# Shaping a nanobody against a bacterial monooxygenase

A leucine on a helix, followed directly by two glutamates, gives this binding site its character: a greasy side chain beside a patch of negative charge. The target is an antibiotic biosynthesis monooxygenase from Eubacteriales, and the binder is a nanobody. None of these designs has been made or tested; all structures and binding effects are predictions.

Target sequence: MVVKFVTMVIKPEKRDLFIDATRENQTNSQLEEGVAIFDFYQAKDDPNKFILYESYYSEKGMEIHMTTQHYKKWKEAVDDCFAAPLERVYFGDVVKDINDIQAQVCPT

Starting nanobody: EVQLVESGGGLVQTGDSLRLSCAASGSDVSSLVTAWFRQAPGKQRELVARVLTDGTRNYADFAKVRFTISRDTAKQTVYLQMSSLRPEDTAVYYCAVEETYTPYWGQGTQVTVSS

Numbering runs sequentially along each chain, without an antibody scheme. In the starting model, the nanobody's V33, F37, A96, E98 and W105 surround that leucine, target L31. The framework and all three binding loops, CDR1 to CDR3, meet the target. Each trial makes substitutions in the reference, the best nanobody so far, and is compared with it.

Trial 1. What does R50Y+R57H do in CDR2? R50 hydrogen-bonds to target Y57 and to the backbone of target Q30, E32 and V35, while R57 has no steady contact. Prediction: Computed binding goes down sharply, and the variant has no reliable pose. Tyrosine probably cannot replace arginine's spread of hydrogen-bond donors, though R57H may contribute.

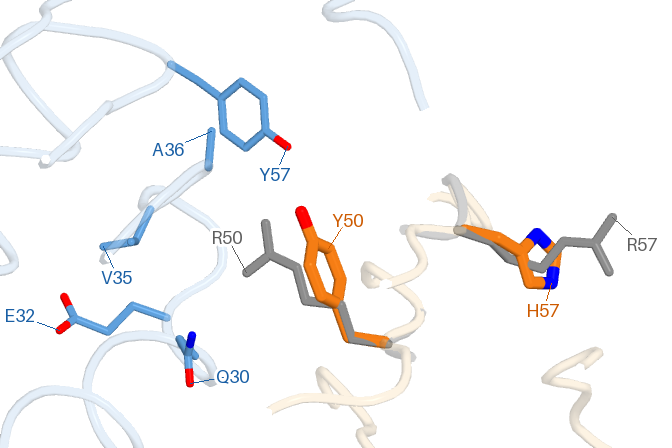
R50Y+R57H laid onto the reference pose, with old side chains gray, new ones orange, and target Q30, E32, V35 and Y57 blue. In every panel, a dashed line is a polar contact in that particular model; the discussion ignores those that don't recur across predictions.

Trial 2. How does R50L+T56I fare? It replaces the same backbone-binding arginine, along with a CDR2 threonine that makes no lasting contact. Prediction: The pair is predicted to be severely damaging. No dependable pose emerges. Leucine's side chain cannot form hydrogen bonds, a plausible cause, although its effect is not isolated.

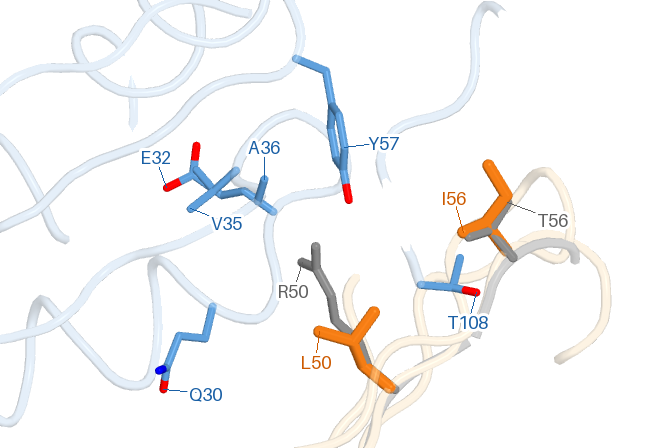
R50L+T56I overlaid on the reference pose, with target Q30, E32, V35 and Y57.

Trial 3. What about D54Y+N58D, also in CDR2? D54 only grazes target E33, and N58 only grazes target Y57. Prediction: Computed binding falls steeply. The nanobody cannot be placed with confidence, and such light original contacts do not explain so large a loss.

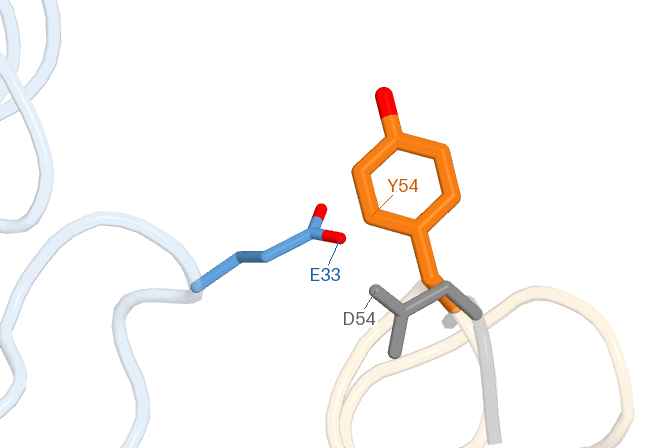
D54Y laid onto the reference pose, with target E33.

Trial 4. What follows from L52F+R57P? In CDR2, L52 rests against target Y57, while R57 has no stable partner. Prediction: Computed binding goes down. F52 lies against target E33 instead. Nanobody W105 loses its hydrogen bond to target N28 and its contact with L31, and nanobody E98 leaves target E32. The larger ring or the rigid proline may shift the whole binder.

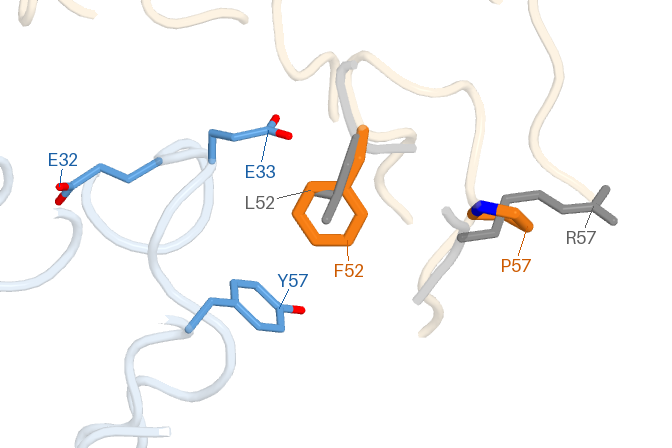
L52F+R57P with target E32, E33 and Y57.

Trial 5. How does CDR3 respond to V97Y+E98H? V97 brushes target L31, and E98 lies against both L31 and E32. Prediction: The change is predicted to be damaging. The pose is too uncertain to assign contacts, so crowding by the adjacent new rings is only a guess.

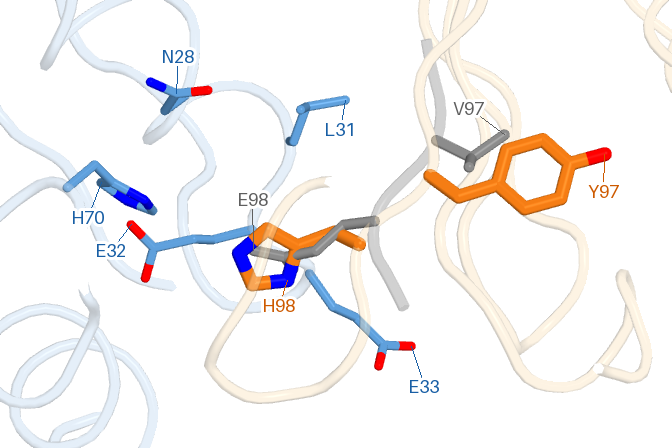
V97Y+E98H with target N28, L31, E32, E33 and H70.

Trial 6. What happens with R50Y+P103S? R50 bonds to the target backbone, and P103 in CDR3 sits against target N28. Prediction: There is a large drop in computed binding, with no trustworthy pose. Losing R50 has now given this result alongside different partner substitutions, which points to it as the shared cause.

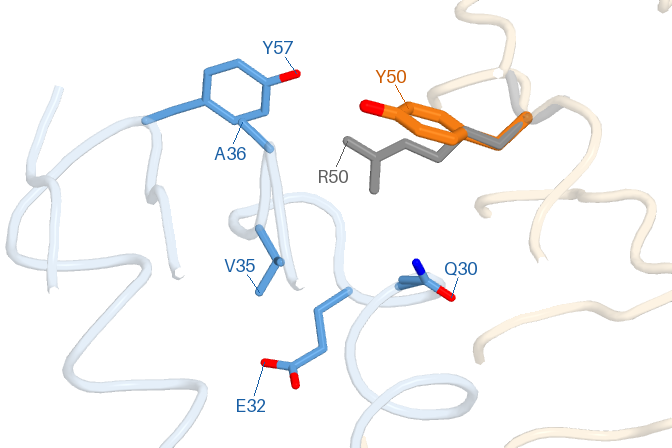
R50Y placed on the reference pose, with target Q30, E32, V35 and Y57.

Trial 7. What is the effect of adding positive charge with T56R+V97R? T56 has no regular contact, and V97 just reaches target L31. Prediction: Computed binding goes down. R56 skims target Y57 and R97 skims target L31, while nanobody W105 loses its hydrogen bond to target N28. Neither arginine pairs with a target glutamate, so the charge seems to earn nothing.

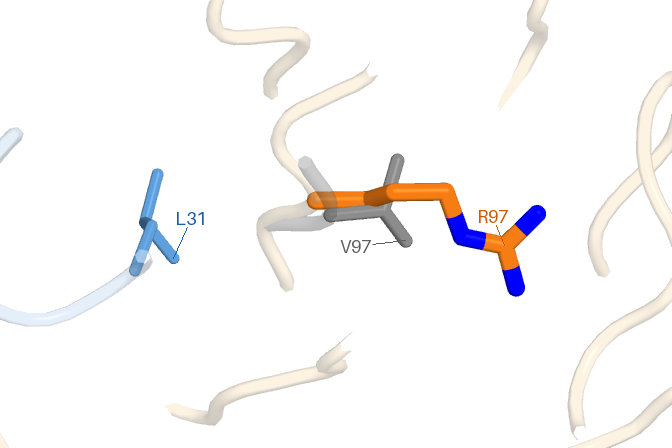
V97R with target L31.

Trial 8. Where does N58H+E98N lead? N58 lightly touches target Y57, and E98 leans on target L31 and E32. Prediction: Computed binding goes up, and this variant becomes the reference. N98 keeps the contact with target L31 and adds a hydrogen bond to its backbone, while H58 remains marginal. Removing a negative charge beside target E32 plausibly relieves repulsion, but neither substitution can be credited alone.

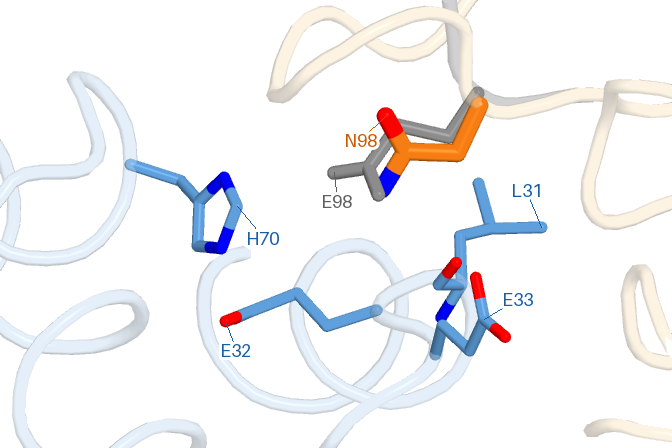
E98N with target L31, E32, E33 and H70.

Trial 9. What comes of V33I+Y101I? V33 in CDR1 contacts target L31 and E33, and Y101 in CDR3 contacts target I64. Prediction: This pair is predicted to be highly damaging. I33 additionally touches target E32, I101 moves to target T68, and nanobody L52 loses target Y57. Extra bulk at position 33 may displace CDR2, though the change at 101 could also matter.

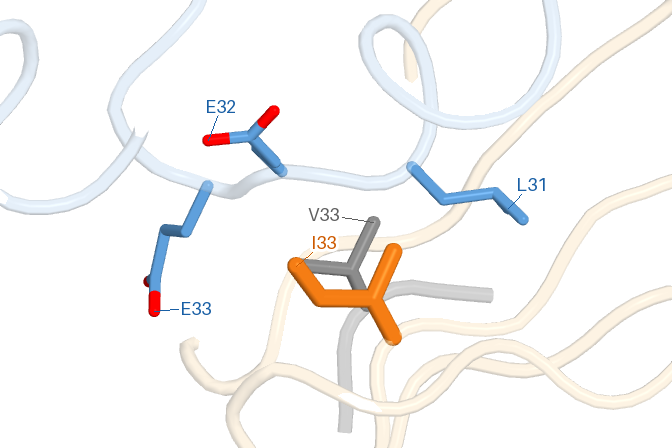
V33I with target L31, E32 and E33.

Trial 10. How does L52G+Y101K compare? The outgoing leucine and tyrosine rest on target Y57 and I64, respectively. Prediction: Computed binding goes far down. K101 hydrogen-bonds to target T67 and touches T68, but G52 has no steady contact, and nanobody W105 loses its bond to target N28. Glycine removes a nonpolar side chain and may loosen CDR2, perhaps outweighing the new bond.

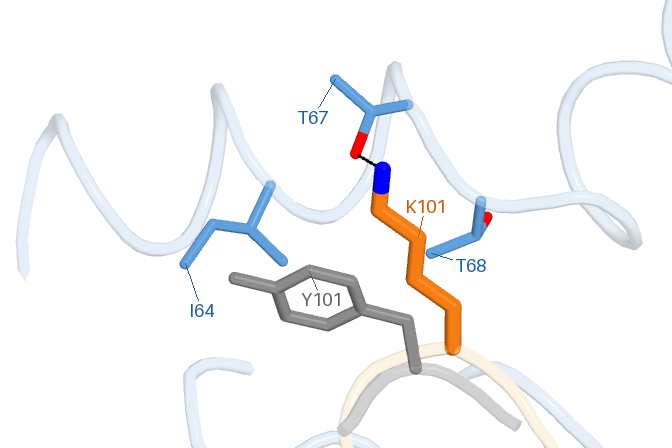
Y101K with target I64, T67 and T68.

Trial 11. What does N98M+Y101T change? N98 touches target L31 and bonds to its backbone, while Y101 meets target I64. Prediction: The pair is predicted to be tolerated, with binding about level, and the reference stays. M98 lies against target L31 without the hydrogen bond, and T101 contacts target T68. Unless the substitutions offset each other, neither that bond nor the tyrosine ring appears essential.

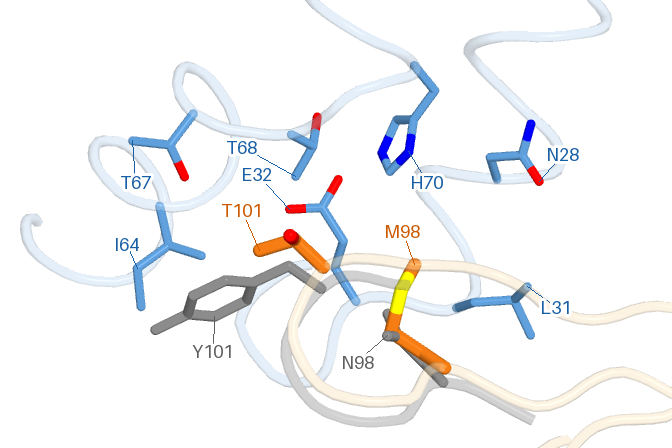
N98M+Y101T with target L31, E32, I64 and T68.

Trial 12. And N98S+P103D? These CDR3 positions meet the target helix, N98 at L31 and P103 at N28. Prediction: Computed binding drops heavily, and no convincing pose is found. Serine may be too short to cover the leucine, or aspartate may put a charge where proline's nonpolar ring fits.

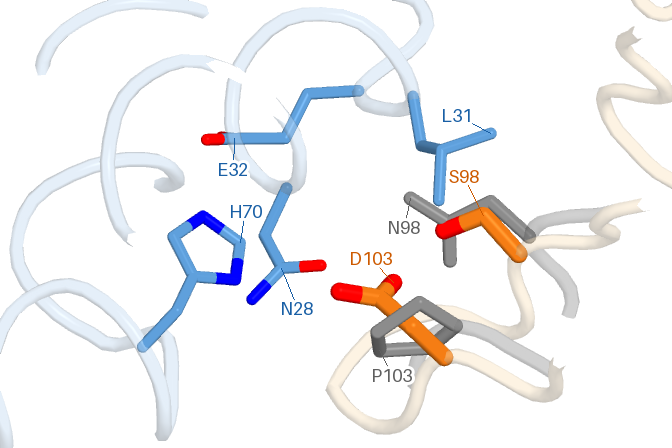
N98S+P103D with target N28, L31, E32 and H70.

Trial 13. What results from T34A+T100N? Neither T34 in CDR1 nor T100 in CDR3 touches the target consistently. Prediction: The pair is predicted to be advantageous and is carried forward in the new reference. The new residues make no steady contact either, but nanobody P103 now reaches target H70. An indirect adjustment of loop shape is possible; the contacts do not reveal which substitution matters.

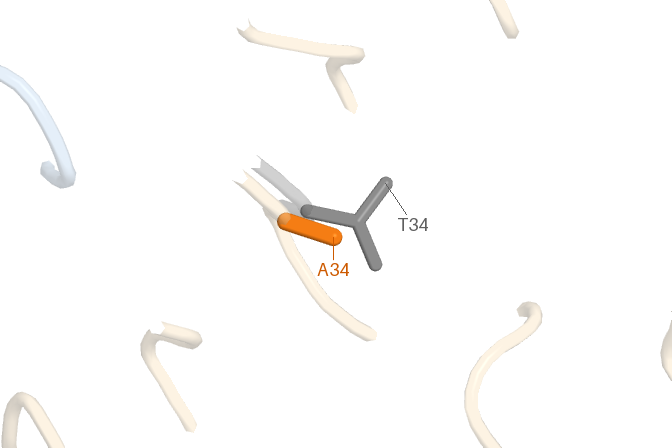
T34A, with no target residue close enough to draw.

Trial 14. How do the larger side chains of L52Y+P103I fare? L52 contacts target Y57, and P103 contacts target N28 and H70. Prediction: Computed binding goes down a long way. Y52 touches target E33 and Y57, hydrogen-bonding to the latter, and I103 trades target H70 for L31. Nanobody R50 gains a bond to the backbone of target A36, while framework L47 loses target Q30. The added bonds apparently cannot make up for an altered fit.

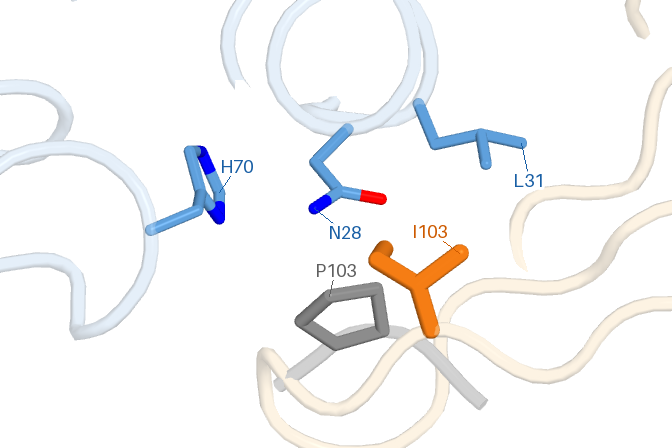
P103I with target N28, L31 and H70.

Trial 15. What does V33D+N98M bring? V33 sits against target L31 and E33, and N98 both touches and hydrogen-bonds to that leucine. Prediction: The combination is predicted to be very damaging, leaving no reliable pose. Since methionine is tolerated in trial 11, suspicion falls on aspartate, which would place negative charge beside a leucine and a glutamate.

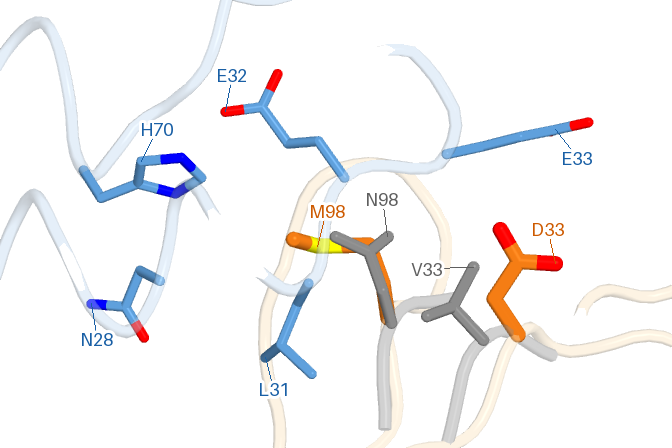
V33D+N98M with target N28, L31, E32, E33 and H70.

Trial 16. What happens with H58F+V97S? H58 makes glancing contact with target Y57, as V97 does with target L31. Prediction: Computed binding goes down sharply. F58 grazes target A36, and S97 still grazes target L31. Nanobody R50 gains a bond to the backbone of target A36, and L52 gains contact with target E33. However, N98 loses its bond to target L31, and P103 leaves target H70. Valine may help hold CDR3 in shape, though F58 could share responsibility.

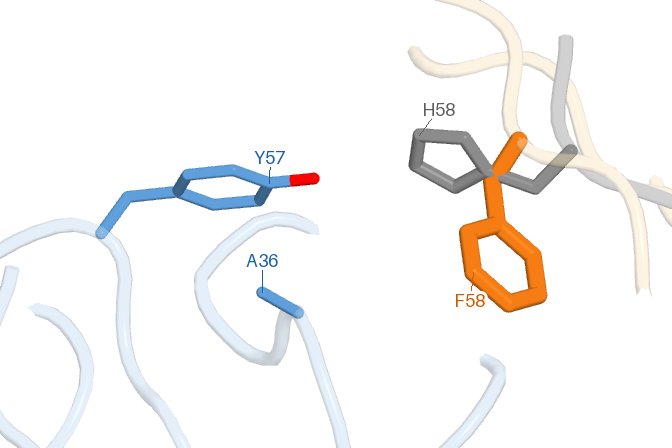
H58F with target A36 and Y57.

The best design overall comes from trial 13 and carries T34A+N58H+E98N+T100N. Its computed binding is far above that of the starting nanobody, and its interface is predicted with moderate confidence.

Final nanobody: EVQLVESGGGLVQTGDSLRLSCAASGSDVSSLVAAWFRQAPGKQRELVARVLTDGTRHYADFAKVRFTISRDTAKQTVYLQMSSLRPEDTAVYYCAVNENYTPYWGQGTQVTVSS

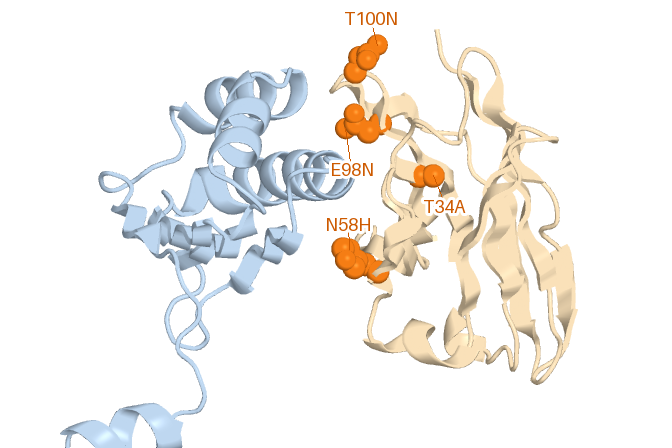
The final complex, with the target pale blue, the nanobody pale orange, and the side chains changed by T34A+N58H+E98N+T100N as orange spheres.

What does this target want from a binder? The predictions favor a close, largely nonpolar wrap around target L31, supplied by nanobody V33, F37, A96 and W105, with the tryptophan also hydrogen-bonding to target N28. Beside that wrap, they favor arginine at 50, which bonds to the backbone of target Q30 and V35 in the final model. Leucine at 52 covers target Y57, T53 bonds to target E33, and proline at 103 meets target N28 and H70.

Position 98 appears to suit a neutral side chain that can lie against target L31, such as asparagine or possibly methionine. Position 101 shows some latitude, with threonine tolerated alongside that methionine. A34 and N100 are favored as a pair despite having no steady target contact.

The predictions argue against replacing R50, L52 or P103, adding bulk or negative charge at 33, or changing V97, lightly as it touches the target. Because the substitutions come in pairs, each of these preferences is an inference. Across them, preserving the overall fit seems to serve computed binding better than gaining a hydrogen bond at its expense.